# Mutating a minibinder against acyloxyacyl hydrolase

The target is an acyloxyacyl hydrolase from Pseudomonadota, possibly a single domain of it. The site spans a largely hydrophobic face of β-strands and neighbouring loops.

Target sequence: MPVIGMPRHSVVLALSAIVLASLLDPPPSAADNLELQSLGLRARVSEKTLLGDEAPEDFNEYDLSANVALPWEHYATSGWGMGTRLMASAGVLRGAGENALVVSVIPEVTLGSQDGRLLMDLGVGGALFSRHRFGTQDFGGPFQFALTLGIGGPLYRQLGLGYRFLHYSDAGVNGSDTTGADFHMIEFRYRY

Starting binder, with two helices and 63 residues: MEELIKEYVDAAIRVMILMKRQDDDDDDDDDDDEELAKELAKAYAKLFKLQFKIPEELAKEFN

Every structure and binding effect described here is computed rather than measured. Residues belong to the binder unless labelled as the target's.

## Tyrosine 44 to valine, leucine 47 to glycine, phenylalanine 48 to isoleucine

All three original residues, on helix 2, touch target Val124, and both rings reach target Phe145. Built from the starting design, this mutant is predicted to be a far weaker binder. It cannot be placed reliably on the target, so lost hydrophobic packing is only a plausible explanation.

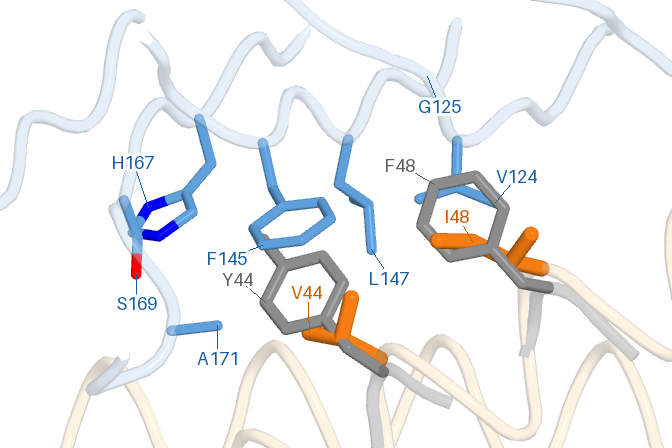
Valine 44 and isoleucine 48 overlaid on the earlier pose near target Val124 and Phe145, with old side chains gray, new ones orange and target residues blue. Throughout, dashed lines are the polar contacts of just the one model drawn; only those that persist from model to model count as bonds in the text.

## Methionine 19 to glutamate

Met19, on helix 1, lies against target Phe165 and His167. Modelling the mutation suggests better binding. Glu19 hydrogen-bonds to target His167 and Ser169, whose polar side chains probably suit a carboxylate better than methionine. This becomes the best design so far.

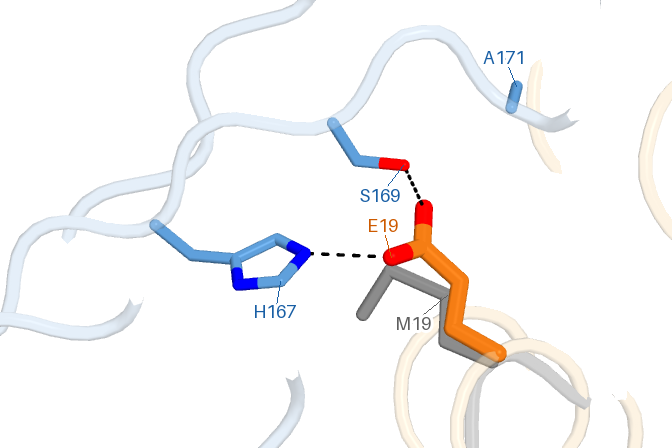
Methionine 19 to glutamate near target His167 and Ser169, with the old binder overlaid on the new pose.

## Aspartate 23 to alanine

Asp23, on helix 1, grazes target Leu51 and Gly52. Once alanine is introduced, predicted binding is about the same. Ala23 rests on target Gly52, apparently too minor a contact to matter, and is not kept.

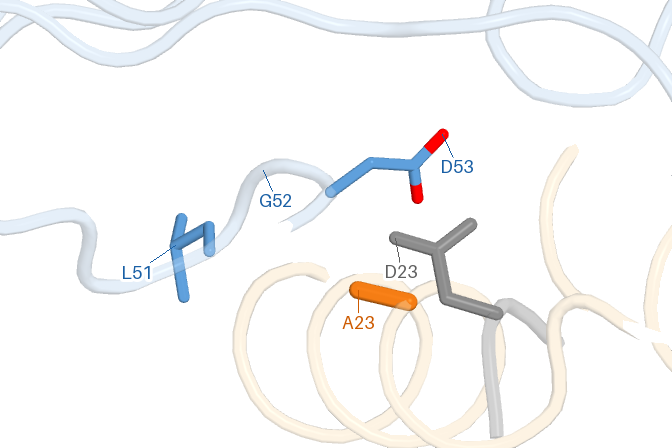
Aspartate 23 to alanine near target Leu51, Gly52 and Asp53.

## Tyrosine 8 to tryptophan, proline 55 to alanine, alanine 59 to glycine

Tyr8, on helix 1, touches target Val109 and Leu122, hydrogen-bonding to the latter's backbone. On helix 2, Pro55 meets target Trp72, which Ala59 brushes. Against the best design so far, this mutant is predicted to be far weaker. The hydrogen bond disappears, Ala55 hardly reaches target Trp72, and Ala12 and Gln51 lose packing. Any of these losses could contribute.

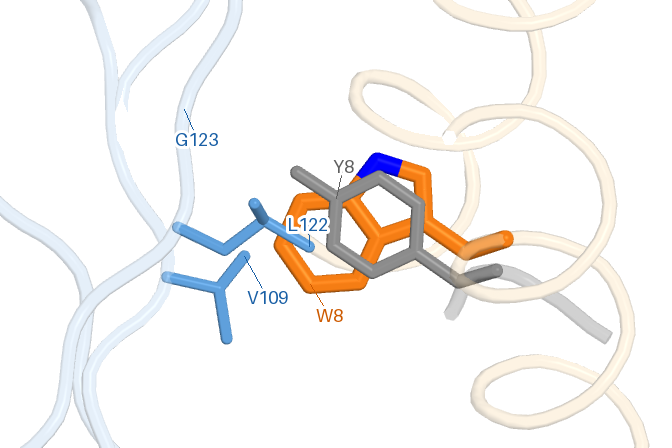
Tyrosine 8 to tryptophan near target Val109 and Leu122.

## Tyrosine 44 to valine

Tyr44 spans target Val124, Phe145 and Ala171. Modelling valine here alone suggests poorer binding. Val44 only skims target Ala171, the binder shifts, and Phe62 leaves target His74. A short, branched side chain seems unable to bridge strands and loop as the ring does.

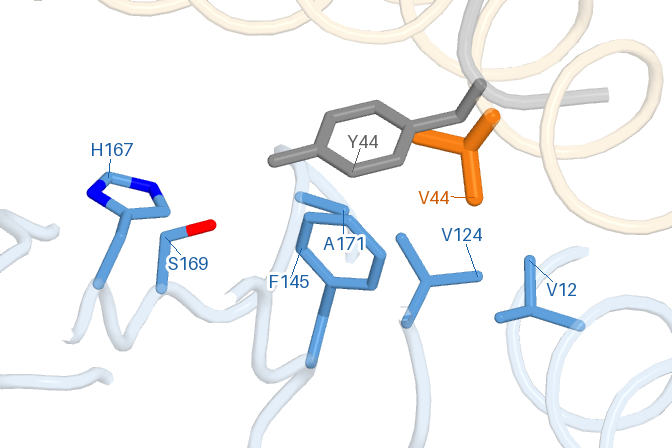
Tyrosine 44 to valine near target Val124, Phe145 and Ala171.

## Phenylalanine 48 to leucine, isoleucine 54 to alanine, proline 55 to lysine

Along helix 2, Phe48 covers target Val124, Gly125 and Phe145, Ile54 meets target Val109, and Pro55 meets target Trp72. With these mutations, the binder is predicted to become far weaker. Leu48 keeps target Val124 but otherwise turns to target Leu15, Ile18 and Val19, while Ala54 scarcely reaches target Val109. Lost strand packing may outweigh Lys55's new salt bridge to target Asp25.

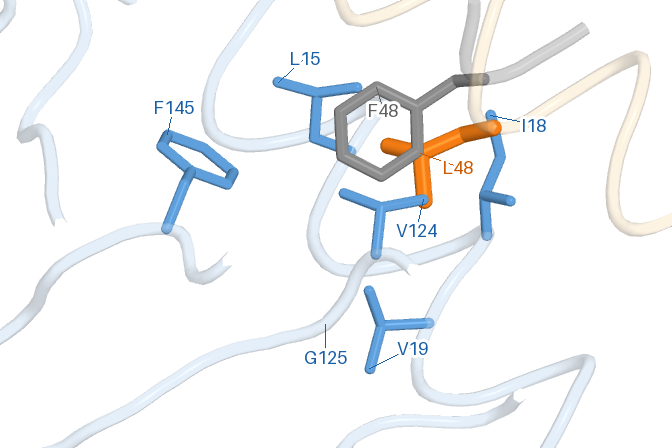
Phenylalanine 48 to leucine near target Leu15, Ile18, Val124 and Phe145.

## Isoleucine 5 to arginine

Ile5, early in helix 1, touches target Met82. The mutant is computed to be neither stronger nor weaker than the best design so far. Arg5 preserves that contact, probably through its aliphatic stem, and is not carried forward.

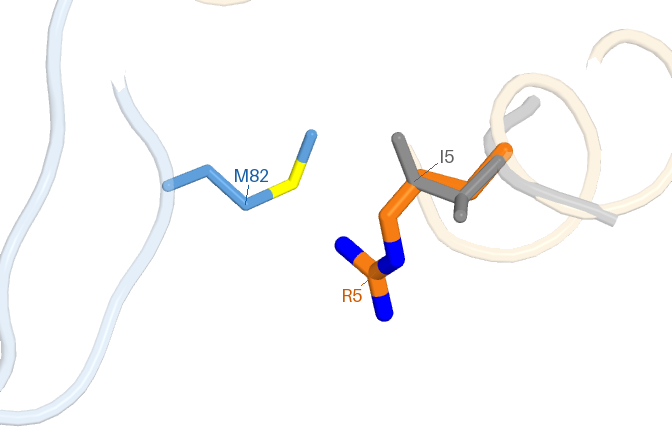
Isoleucine 5 to arginine beside target Met82.

## Isoleucine 5 to methionine, aspartate 33 to lysine, alanine 41 to valine

Ile5 rests on target Met82, while Asp33 and Ala41 on helix 2 have no steady partners. Modelling suggests better binding. Met5 reaches target Met82 and Val109, Lys33 meets target Ser176, and Val41 brushes target Ala171 and Val173. Gln22 gains a hydrogen bond to target Ala171's backbone. Methionine's flexible reach and a positive charge near an acidic loop may both help, though neither is isolated. All three mutations are kept.

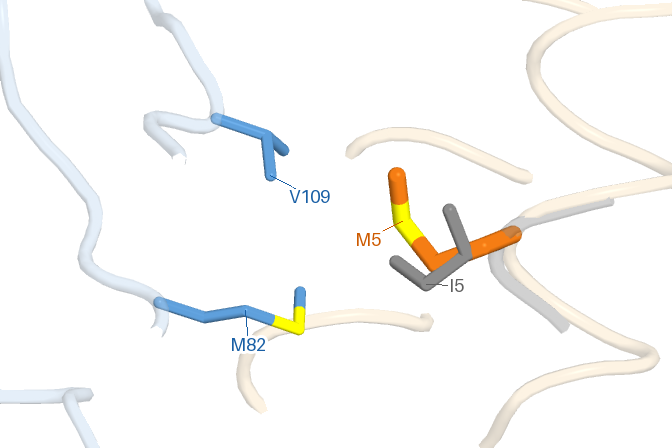
Isoleucine 5 to methionine near target Met82 and Val109.

## Alanine 45 to phenylalanine

Ala45, on helix 2, makes no lasting target contact. Once phenylalanine is introduced, the modelled binder is neither tighter nor weaker. The ring also finds no steady partner, which likely explains the result. Alanine stays.

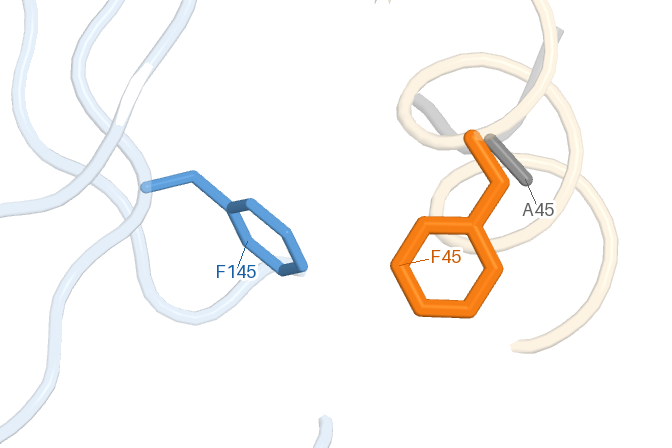
Alanine 45 to phenylalanine, shown with target Phe145.

## Alanine 12 to tyrosine, aspartate 24 to histidine, leucine 47 to glutamate

On helix 1, Ala12 touches target Leu122 and Asp24 sits near the like-charged target Asp53. Leu47 meets target Val124. This mutant is predicted to be weaker than the best design so far. Tyr12 adds packing and a hydrogen bond to target Thr148's backbone, but Phe48 loses target Gly125 and Phe145, and His24 has no steady partner. Crowding by Tyr12 or Glu47's charge against target Val124 could be responsible.

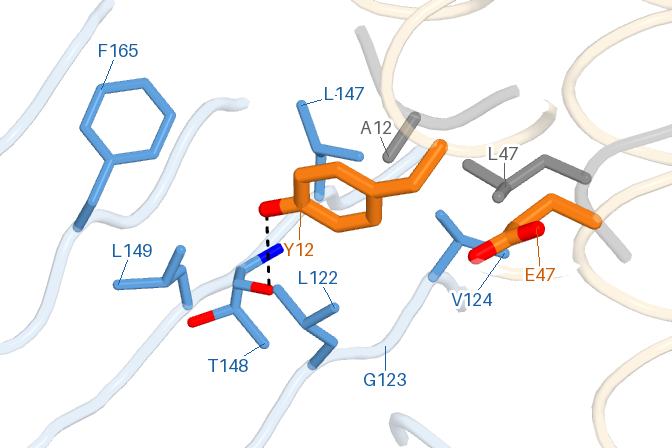
Alanine 12 to tyrosine and leucine 47 to glutamate near target Leu122, Val124 and Thr148.

## Tyrosine 8 to phenylalanine, methionine 16 to alanine, aspartate 23 to serine

Along helix 1, Tyr8 hydrogen-bonds to target Leu122, Met16 touches target Leu51 and Leu147, and Asp23 meets target Gly52. The calculation suggests poorer binding. Phe8 and Ser23 retain their packing, but phenylalanine lacks the bonding hydroxyl and Ala16 only grazes target Leu51. Either loss is a plausible cause.

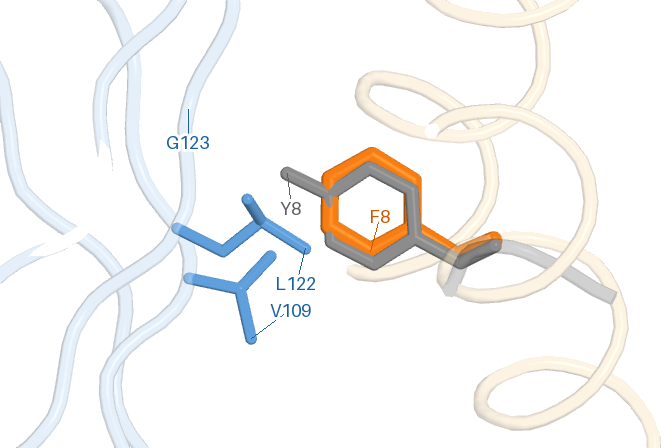
Tyrosine 8 to phenylalanine near target Val109 and Leu122.

## Glutamine 22 to arginine, alanine 45 to phenylalanine, leucine 58 to methionine

Gln22, on helix 1, hydrogen-bonds to target Ala171's backbone. On helix 2, Ala45 lacks a partner and Leu58 touches target Trp72 and Glu73. With these mutations, the binder is predicted to become tighter. Arg22 forms a salt bridge with target Asp170 and hydrogen bonds to target Ser169 and Thr178, while Lys33 pairs with target Asp177. Phe45 now reaches target Phe145, and Met58 adds target Met82. Charge pairing and extra packing may share the credit, and all three mutations are kept.

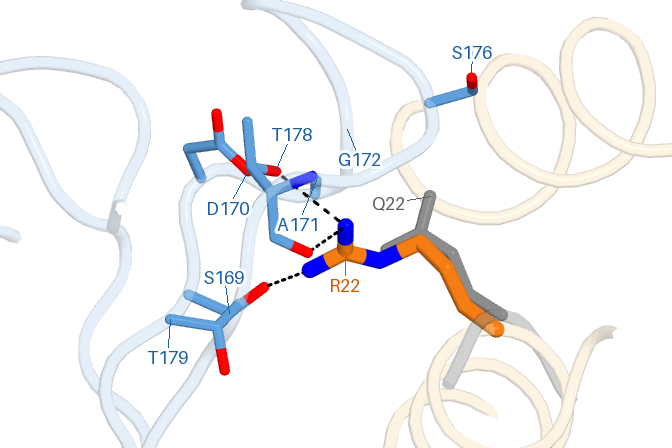
Glutamine 22 to arginine near target Ser169, Asp170 and Thr178.

## Aspartate 27 to histidine, proline 55 to asparagine, asparagine 63 to glycine

Pro55 lies against target Trp72, while loop residues Asp27 and Asn63 lack steady contacts. Built from the best design so far, this mutant is the weaker predicted binder. Asn55 still touches target Trp72 and the loop positions stay free, but Gln51 loses its hydrogen bonds to the backbone of target Pro107 and Val124. Replacing proline may alter how helix 2 sits.

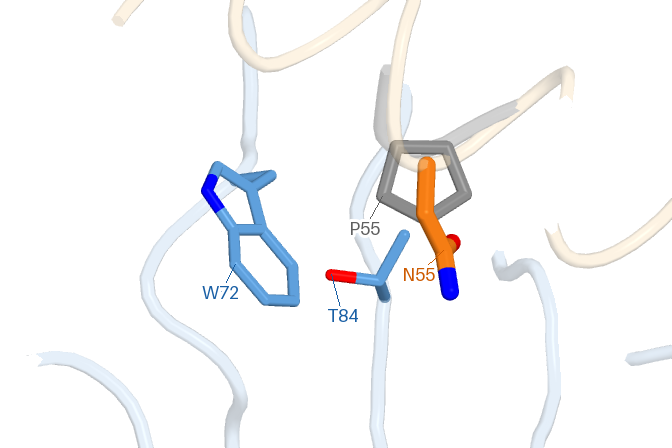
Proline 55 to asparagine near target Trp72 and Thr84, with the old binder overlaid on the new pose.

## Arginine 22 to lysine, phenylalanine 48 to histidine, phenylalanine 52 to glycine

Arg22 bonds to target Ser169, Asp170 and Thr178. Phe48 covers target Val124, Gly125 and Phe145, and Phe52, a turn further along, brushes target Pro107. Modelling suggests essentially unchanged binding. Lys22 keeps a hydrogen bond to target Thr178's backbone but lacks the salt bridge, His48 only skims target Val124, and Gly52 has no steady contact. The contacts do not explain this tolerance. The mutant is not kept.

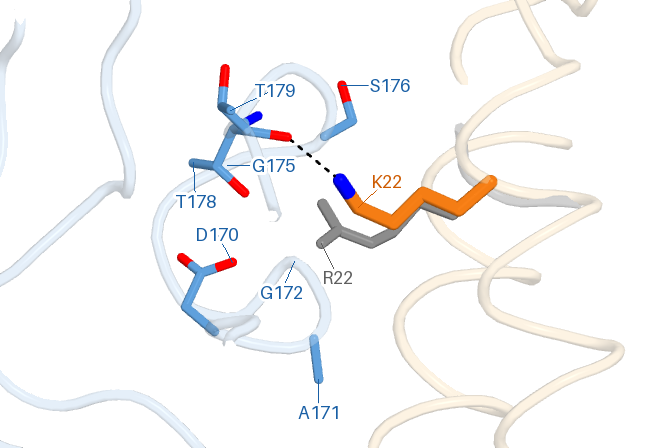
Arginine 22 to lysine near target Asp170, Ala171 and Thr178.

## Methionine 5 to phenylalanine, leucine 47 to methionine, isoleucine 54 to leucine

Met5 touches target Met82 and, like Ile54, target Val109. Leu47 meets target Val124. Once these mutations are introduced, predicted binding weakens. Phe5 trades target Val109 for target Leu111, Leu54 holds its contact, and Met47 spreads further across the strands. However, Phe48 loses packing and Gln51 loses its bond to target Pro107, suggesting that the new shapes unsettle their neighbours.

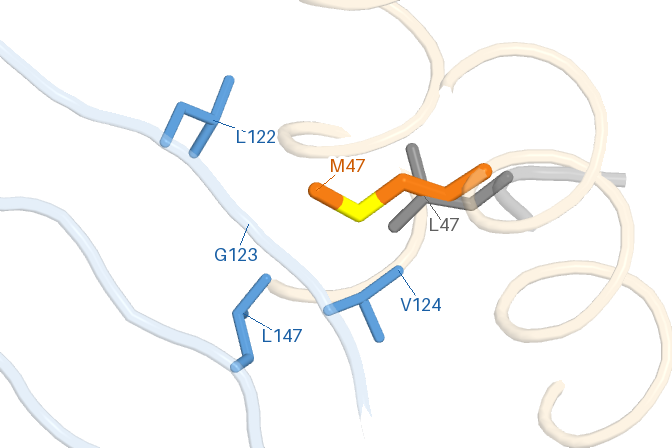
Leucine 47 to methionine near target Leu122, Val124 and Leu147.

## Tyrosine 8 to methionine, lysine 33 to threonine, phenylalanine 62 to leucine

Tyr8 hydrogen-bonds to target Leu122, Lys33 pairs with target Asp177, and Phe62, late in helix 2, touches target His74. This mutant is predicted to be weaker than the best design so far. Met8 retains hydrophobic packing, but all three of those interactions vanish, and Phe48 and Gln51 lose contacts too. The cost may be spread along the interface.

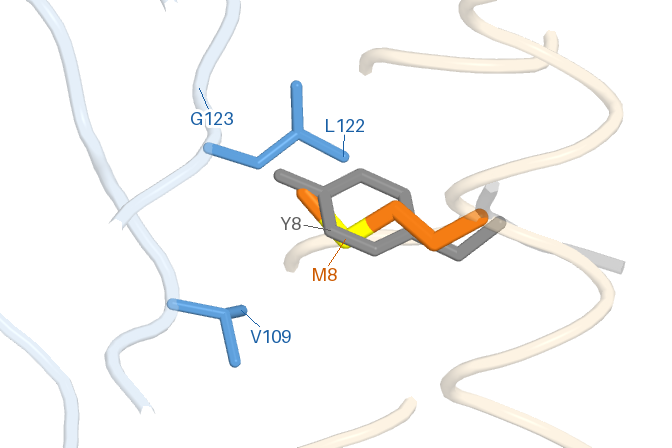
Tyrosine 8 to methionine near target Val109 and Leu122.

## The resulting design

The best design overall carries Met5, Glu19, Arg22, Lys33, Val41, Phe45 and Met58. It is predicted to bind far better than the start, with a confidently modelled interface.

Final sequence: MEELMKEYVDAAIRVMILEKRRDDDDDDDDDDKEELAKELVKAYFKLFKLQFKIPEEMAKEFN

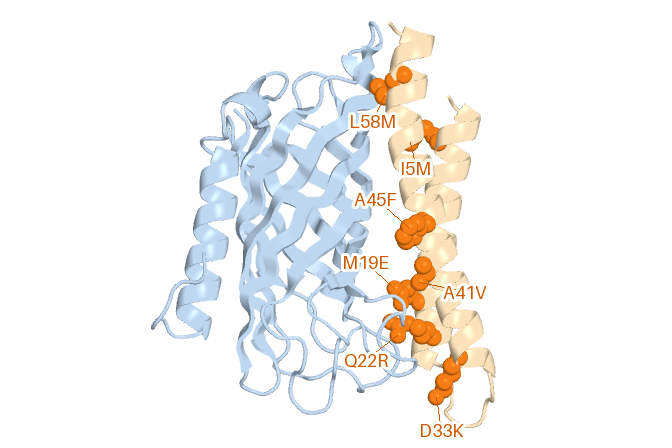
The final complex, with the target pale blue, the binder pale orange and mutated side chains as orange spheres.

## What this target wants

The predictions favor hydrophobic packing across the strands, with polar partners at their edge. Single mutations give the clearest evidence: glutamate at 19 for target His167 and Ser169, and tyrosine's large ring at 44 for target Val124, Phe145 and Ala171.

Less directly, combined mutations favor Tyr8 and Gln51 for hydrogen bonds to the target backbone, Pro55 against target Trp72, and nonpolar chains at 5, 16, 47, 54 and 58. Positive residues at 22 and 33 complement the target's acidic loop, and Phe48 covers the strands, although one mutant gives up Arg22 and Phe48 without a clear predicted cost.

The predictions argue against shrinking Tyr44 and, more tentatively, against replacing Tyr8 or Pro55, putting a charge at 47, or adding bulk that gains contacts while displacing existing ones.